Scientist: What surface does the binder cover on this target, an acyl-ACP thioesterase from the Bacteroidota/Chlorobiota group?

The target sequence is MMPYTKNYFVHYFSTDIKRNLRVTSLMKFFEDIAVLQSENLNVGLDYYEKEKCAWVMYKWDVKIYKYPKFMDEIKIITIPNAYKKFYANRLFEVRDKNDELLAEGNSIWIFLNTENKRPKAVPQIFGELYEMNPDAEIINIENPEPPKKITHEKEFQVRYYDIDTNDHVNNVQYVEWALEAIPIEIKNNYLLKRLKTIYKKEVNLGDRIKSHAEIIEKENEIACYHLISNHETEACVIETYWER

The starting design, a 94-residue minibinder, is DDDDDDRRRRRRSDDGGDDDLNDLIEELIDILVALRFGIEDPEDLQKKAIKIVQKILKRVAKDDDIDEDLIALAFDLVEDVQEILAKALKKKRR

In silico complex, binder last:
């Protein structure tokens, strides 16, 4: 297995009001380094267009131990851990200049034929190029639960700028919609420490999206349960955990 | 450590067989994708899912050596498929 490493600078545009790297910016860095590894191995965007295939996100599990701040330089390491016929597991680590672990990500992806939207077997060349162990196992991500009692809600419309190169809403946009339903007081006074996502249904340009949240305050944390819906369909389910 | 089981069981089951949990997971993924993109009739997908769930339950009940993470993934997929199917079948009114 061949880890791939890139240094990232925490830009002004990627930080929140507290000058912390946004979790959504961090997730965009994860997607960036994964794409760059594929580009470096000549199985990037041109390959996907030619071969009529794509990876689509199934699940995220992201944990943040210490937030990178504006002007920090961080190291991100991505590890293509395992693949099976239709799906793959990719890991991420975030470290500071002292090699201290700041955050980590676990992700599960499904490989598709883009012409018919059916699962496609991962070509053997991916295992060879990434030097993957064929016996490696997927590290599972426990499903997030949807809200049981919605306490907060916001509406959005899918915009042109929400659509990525795969003609789909970018996976991180669903998290942004989820976070917008959380009261500003929580976002100002707590730090998001973990999020889990599952992506269930595609949404399209111009769709009206509802971001539903159930917020449960516990002694040492706040647990938020999120549903991103398009009409009556569940598009994405997210759990977020916050600590003071 | 029961690392020889997959290699040796195949004298009876020529090629690692039907009902391998990994194969059943792949069938669930096929259903999940079909539901995600709305490309098959939900009633047909439900029939497929019921058969796959029955096979998963039988496989897990008979074999104590299956990786717990693989079992967890299988049941998480079952849950996701079931939840999406429930919503899709509820909306089959014109």
């Amino acid at each position: 297995m061949m880890p791939y490493t890139k240094n990232y600078f925490v830009h002004y545009f990627s930080t929140d009001i507290k000058r912390n790297l946004r979790v959504t910016s961090l997730m965009k860095f994860f997607e960036d380094i994964a794409v760059l590894q594929s580009e470096n191995l000549n199985v990037g965007l041109d390959y996907y267009e030619k071969e009529k295939c794509a990876w689509v996100m199934y699940k995220w599990d992201v944990k943040i131990y210490k937030y990178p701040k504006f002007m920090d330089e961080i190291k991100i390491i991505t590890i293509p851990n395992a693949y099976k016929k239709f799906y793959a597991n990719r890991l991420f680590e975030v470290r500071d200049k002292n090699d201290e672990l700041l955050a980590e990500g676990n992700s599960i992806w499904i490989f598709l034929n883009t012409e018919n939207k059916r699962p496609k077997a991962v070509p053997q060349i991916f295992g060879e190029l990434y030097e993957m162990n064929p016996d490696a196992e997927i590290i599972n991500i426990e499903n997030p639960e949807p809200p049981k009692k919605i306490t907060h809600e916001k509406e959005f419309q899918v915009r042109y700028y929400d659509i990525d190169t795969n003609d789909h809403v970018n996976n991180v946009q669903y998290v942004e919609w989820a976070l917008e339903a959380i009261p500003i007081e929580i976002k100002n006074n707590y730090l998001l420490k973990r999020l889990k996502t599952i992506y269930k249904k595609e949404v399209n340009l111009g769709d009206r999206i509802k971001s539903h949240a159930e917020i449960i305050e516990k002694e040492n944390e706040i647990a938020c349960y999120h549903l991103i819906s398009n009409h009556e369909t569940e598009a994405c389910v997210i759990e977020t955990y916050w600590e003071r | 450590d029961d690392d020889d089981d997959d290699r040796r069981r195949r004298r009876r089951s020529d090629d690692g067989g039907d009902d391998d949990l990994n194969d059943l997971i792949e069938e669930l993924i096929d259903i999940l994708v079909a539901l995600r993109f709305g490309i098959e009739d939900p009633e047909d997908l439900q029939k497929k899912a019921i058969k796959i769930v029955q096979k998963i339950l039988k496989r897990v009940a008979k074999d104590d050596d299956i990786d717990e993470d693989l079992i967890a993934l299988a049941f998480d997929l079952v849950e996701d498929v079931q939840e999406i199917l429930a919503k899709a079948l509820k909306k089959k009114r014109r």

Colleague: It covers several strands and their neighboring loops. The target offers a hydrophobic patch around Y58, F86, Y87, I110 and P119, along with charged residues such as R118, K200 and E202. The binder meets it mainly with helices 2 and 4. All structures and effects on binding here come from prediction, with no laboratory measurement behind them.

Scientist: The first candidate has E26→D, in helix 2. How does it fare?

Colleague: It is computed to be strongly unfavorable. The binder's E26 lies against the target's K85 and F86, and with aspartate no reliable placement of the binder emerges. The charge is unchanged, so the shorter reach is the likely problem.

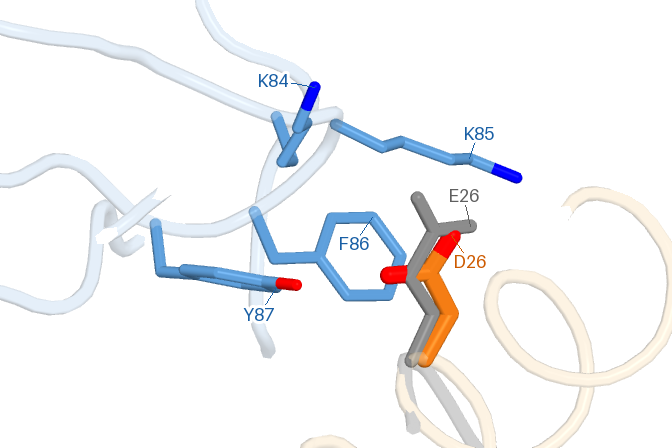
E26→D near target K84, K85, F86 and Y87, with the old side chain gray, the new one orange and target residues blue. Each close-up shows one of several predicted models, with close polar atoms joined by dashes; the text follows the consensus of the predictions, so the two can differ.

Scientist: What about R36→E/D67→E/D76→H?

Colleague: That set is computed to be very unfavorable, leaving the binding position uncertain. The binder's R36 hydrogen-bonds to the backbone of target M57 and forms a salt bridge with E202, which glutamate would probably repel. Its D76 pairs with target K59, while D67 sits near the like-charged target E137. The edits come together, so none can be singled out.

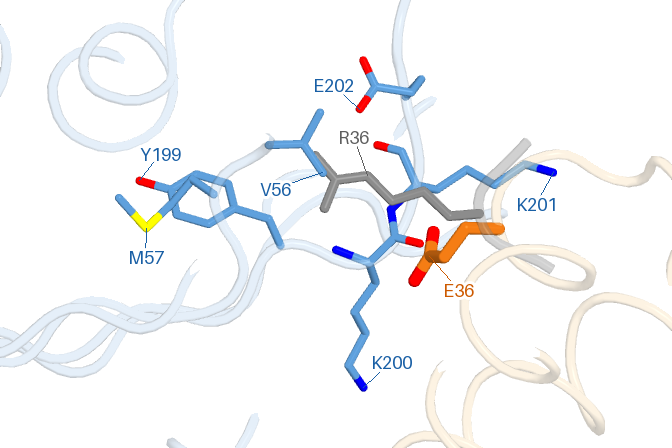
R36→E beside target V56, M57, K200, K201 and E202.

Scientist: And I29→T/E40→I/L77→R?

Colleague: Plainly unfavorable, by computation, with no dependable pose. The binder's I29 rests on target F86, Y87 and I110, and its L77 on Y58, so polar replacements may suit these spots poorly. Isoleucine at 40 also cannot keep the salt bridge to target R118.

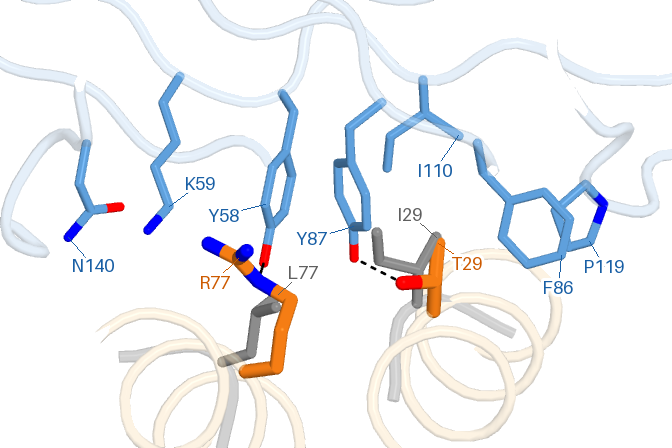
I29→T and L77→R among target Y58, F86, Y87 and I110.

Scientist: How does I29→V/L32→Y/F37→K do?

Colleague: It is computed to be highly unfavorable, and the complex is poorly defined. Valine shortens the binder's reach into the hydrophobic patch, and tyrosine adds bulk where L32 meets target Y58. Lysine replaces a ring lying against target L112, K117 and E202. Any of these could contribute.

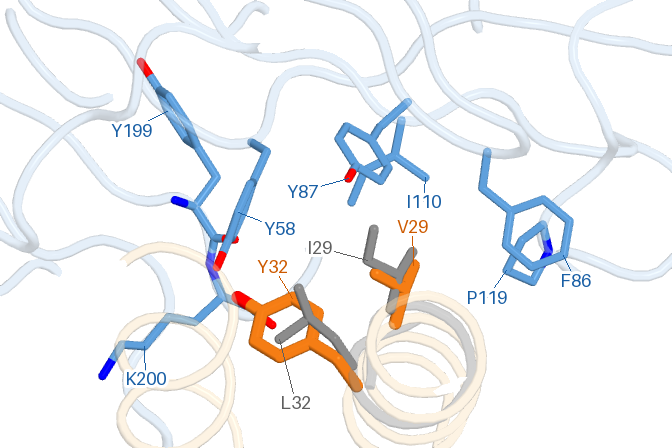
I29→V and L32→Y near target Y58, F86, Y87 and I110.

Scientist: Suppose the edits are R36→Y/F37→A/L73→D.

Colleague: The computed effect is strongly unfavorable, with no settled arrangement. Position 36 loses the charge that pairs with target E202, and position 37 loses its ring. Aspartate also puts a charge where the binder's L73 touches target Y87 and N140.

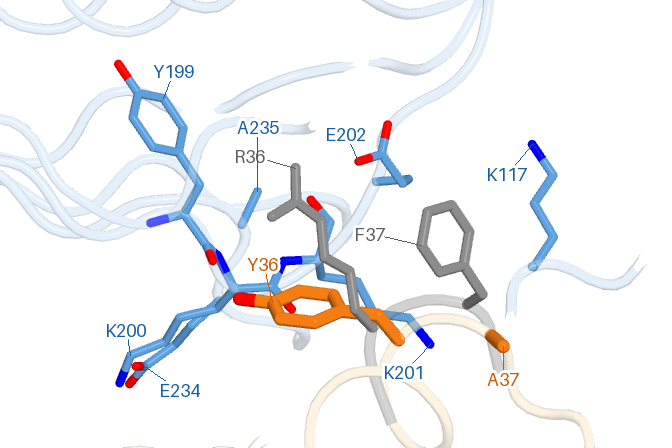
R36→Y and F37→A beside target K117, K200, K201 and E202.

Scientist: What happens with E26→Y/R36→Q/D76→N?

Colleague: This candidate is computed to be very unfavorable, and its docking is unresolved. Glutamine and asparagine can hydrogen-bond, but cannot keep the salt bridges to target E202 and K59. Tyrosine brings a bulky ring to the target's K85 and F86. The individual costs are unknown.

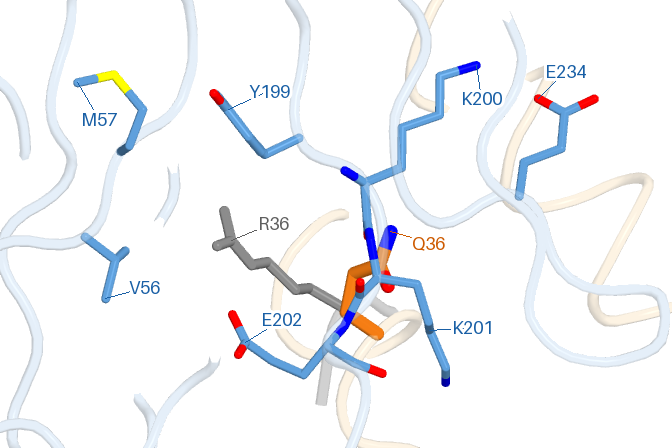
R36→Q near target V56, M57, K200 and E202.

Scientist: And E26→D/D76→N/D80→V?

Colleague: Computed to be heavily unfavorable, without a trustworthy pose. E26→D does comparable harm alone, so we learn little about asparagine at 76 or about valine at 80, where the binder touches target I198. The starting design remains the running best.

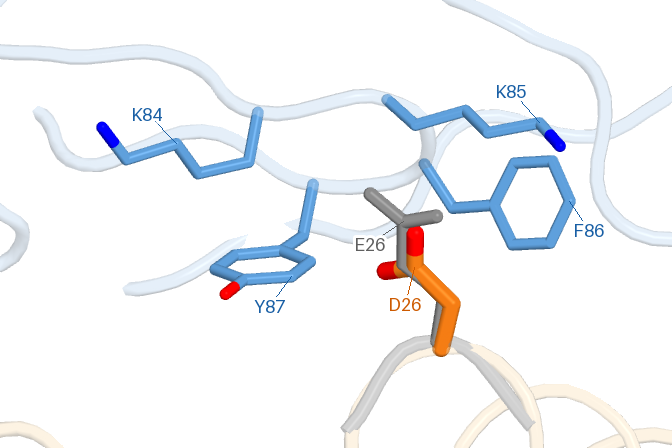
E26→D alongside target K84, K85, F86 and Y87.

Scientist: What does R8→E/N22→H/K87→E do?

Colleague: It is computed to be strongly favorable and becomes the running best. The binder's N22 only grazes the target, whereas H22 lies against target K84 and hydrogen-bonds to E137. At binder position 87, the salt bridge to target E234 gives way to a hydrogen bond with that residue's backbone and contact with T233, despite the neighboring like charges. Position 8, in helix 1, makes no lasting contact either way. The binder's E79 also gains a hydrogen bond to target N143. These polar contacts may help, but the credit belongs to the set.

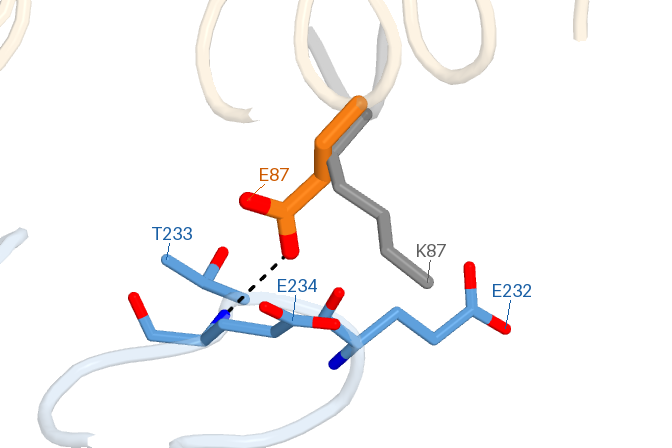
K87→E beside target E232, T233 and E234.

Scientist: On that design, what about L73→E?

Colleague: By computation, that edit is sharply unfavorable. The binder's L73 nestles against target Y87, I138 and N140. Glutamate keeps only Y87, adding a hydrogen bond to it. Salt bridges appear elsewhere, but the binder's H22 loses its contacts and E26 its bond to the backbone of target K85. I infer that this spot prefers a hydrophobic side chain, which also fits the earlier set containing aspartate here.

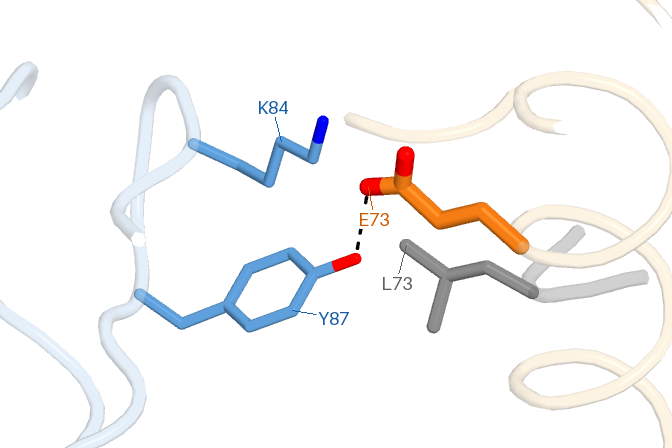
L73→E near target K84 and Y87.

Scientist: And D80→T, in helix 4?

Colleague: It is computed to be clearly favorable, so it joins the running best. In the preceding design, D80 touches target Y58 and I198, hydrogen-bonds to Y58 and pairs with K200. Threonine keeps the I198 contact and hydrogen-bonds to target N143 instead, while the binder's L77 loses touch with Y58. A small neutral side chain may sit more comfortably beside I198, though the contacts alone do not explain the gain.

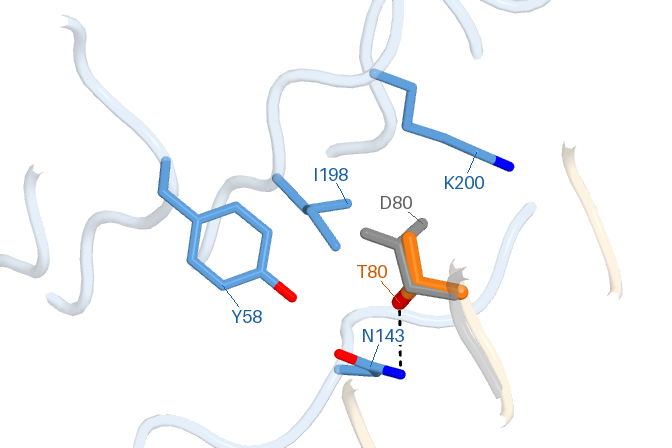
D80→T among target Y58, N143, I198 and K200.

Scientist: How about L32→F/V33→P/D76→S?

Colleague: Those edits are computed to be very unfavorable, and the binder finds no convincing position. Its V33 sits against target I110, L112, R118 and P119, and proline there could distort helix 2. Phenylalanine may crowd target Y58, while serine has less reach toward N140 and N143.

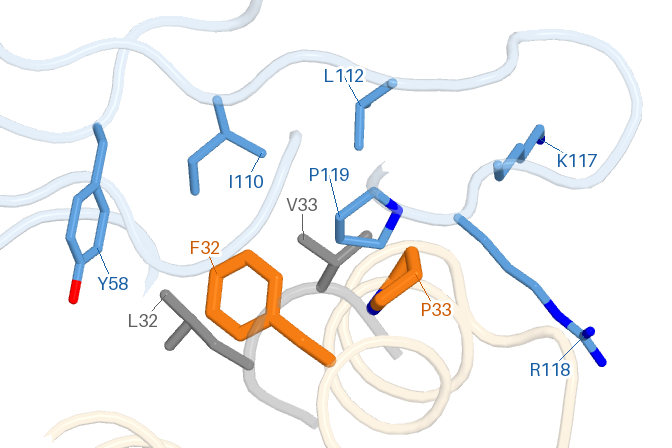
V33→P and L32→F near target Y58, I110, L112, R118 and P119.

Scientist: What does E26→D do on the present running best?

Colleague: Here too it is computed to be strongly unfavorable, with the placement in doubt. In this background, the binder's E26 hydrogen-bonds to the backbone of target K85 and F86 and also touches Y87. Aspartate, one methylene shorter, probably cannot reach that backbone without shifting the helix.

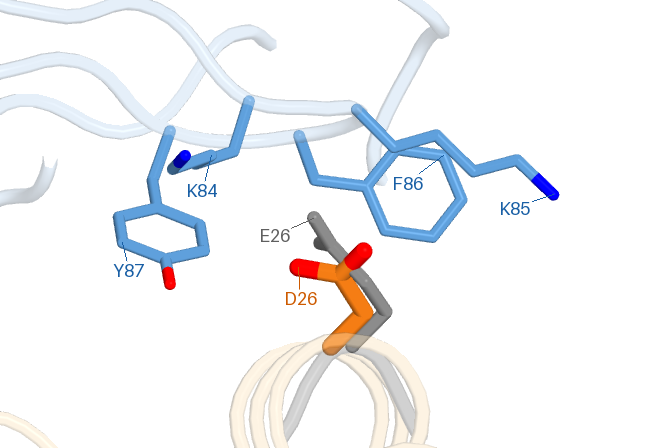
E26→D next to target K84, K85, F86 and Y87.

Scientist: And L32→G/L35→D/E87→W?

Colleague: The result is computed to be highly unfavorable, with no well-defined complex. Glycine removes the side chain touching target Y58 and may loosen the helix. The binder's L35 bonds to target K201 through its backbone, so the effect of aspartate is harder to read. Tryptophan replaces the carboxylate near the backbone of target E234 with a large ring.

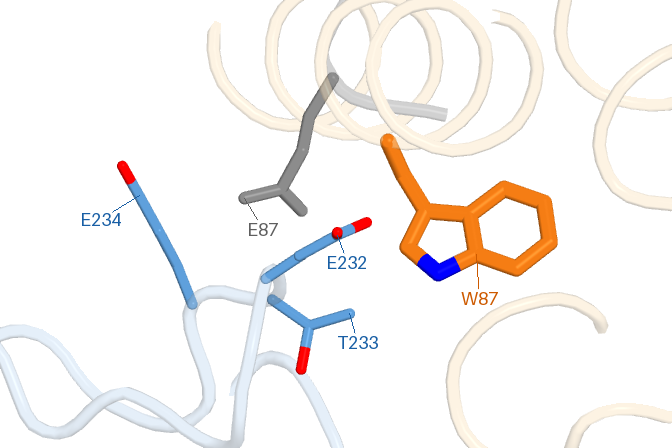
E87→W beside target E232, T233 and E234.

Scientist: What comes of D30→V/D67→N/K91→L?

Colleague: This set is computed to be plainly favorable and is carried forward. Binder position 30 trades contact with target P119 for F86, a suitable neighbor for valine. N67 settles against target E137, which the like-charged aspartate only brushed. L91 stays against target E232 but gives up lysine's hydrogen bonds to E232 and T233. The binder's R36 also gains a backbone bond with target E202, and its D69 reaches I138 and I139. Added hydrophobic contact and reduced repulsion are plausible reasons, though no edit is isolated.

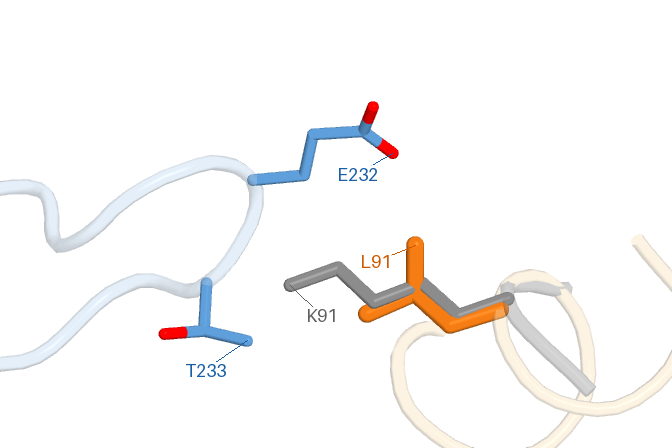
K91→L near target E232 and T233.

Scientist: What about R36→D/N67→Y/D69→N?

Colleague: Strongly unfavorable, as computed, and the binding mode becomes unclear. Aspartate puts a short, negative side chain where the binder's R36 pairs with target E202. Tyrosine adds bulk beside target E137, and asparagine alters the residue that bonds to the backbone of target N140. Every candidate replacing R36 fares badly in the predictions, but each carries other edits.

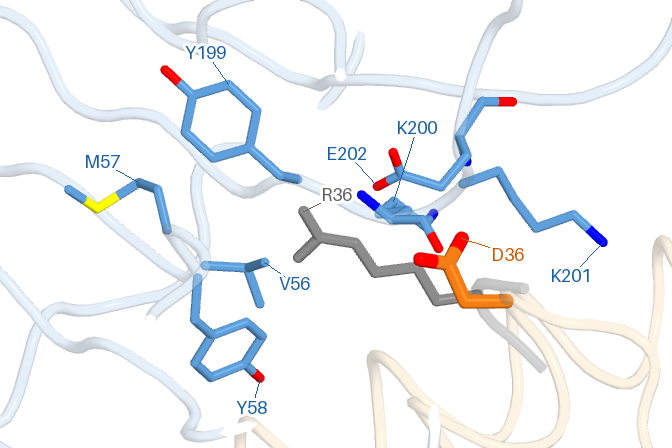
R36→D among target V56, M57, K200, K201 and E202.

Scientist: And D76→N by itself?

Colleague: It is computed to be about neutral, so the running best keeps aspartate. Asparagine loses the salt bridge to target K59 and the hydrogen bond to N140, but hydrogen-bonds to E142 and N143. That exchange may roughly balance. It also suggests that the accompanying edits do the damage in earlier sets containing D76→N, although the background differs.

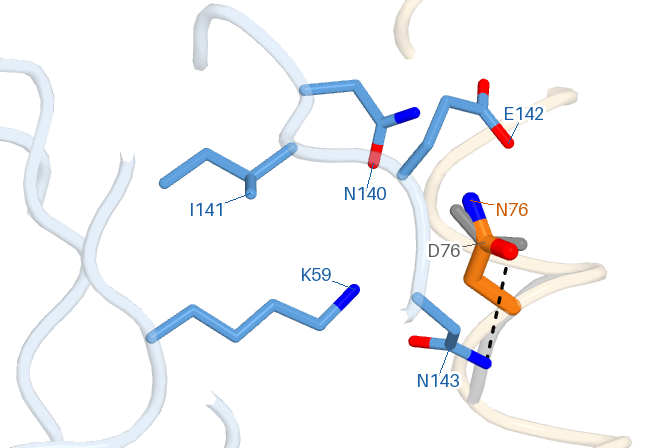
D76→N beside target K59, N140, E142 and N143.

Scientist: Which design is best overall?

Colleague: The one carrying R8→E/N22→H/D30→V/D67→N/D80→T/K87→E/K91→L. It is computed to be far more favorable than the start, with a confidently predicted interface.

Its sequence is DDDDDDRERRRRSDDGGDDDLHDLIEELIVILVALRFGIEDPEDLQKKAIKIVQKILKRVAKDDDINEDLIALAFDLVETVQEILAEALKLKRR

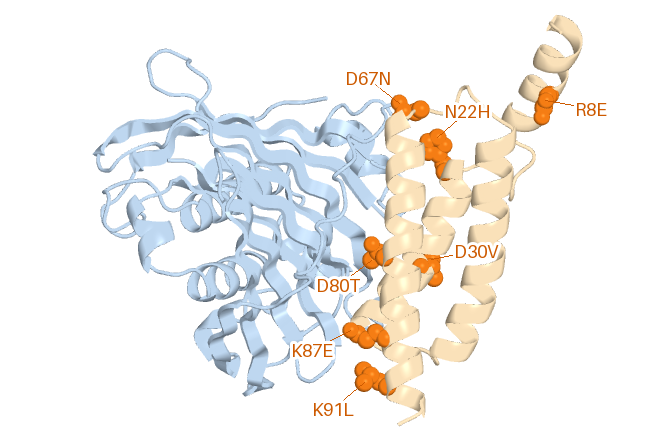
The final complex, with the target pale blue, the binder pale orange and side chains that differ from the start as orange spheres.

Scientist: So what does this target want from a binder?

Colleague: The clearest evidence comes from single edits. The predictions favor glutamate at binder position 26, long enough to reach the backbone of target K85 and F86, and leucine at 73, against Y87 and I138. They prefer threonine to aspartate at 80, near target I198 and N143, and accept either aspartate or asparagine at 76.

Less directly, they favor keeping the binder's hydrophobic I29, L32, V33, F37 and L77 over the target's strands, and R36 between the target's M57 backbone and E202. Around the rim, H22 and E87 supply hydrogen bonds, N67 is neutral beside target E137, and V30 and L91 add nonpolar contact, though these are supported only in groups.

The predictions argue against shortening E26 or putting an acid at 73 and, more tentatively, against replacing R36, stripping the hydrophobic face or placing proline or glycine in helix 2. Salt bridges alone are a poor guide, since some computed gains here come with the loss of one.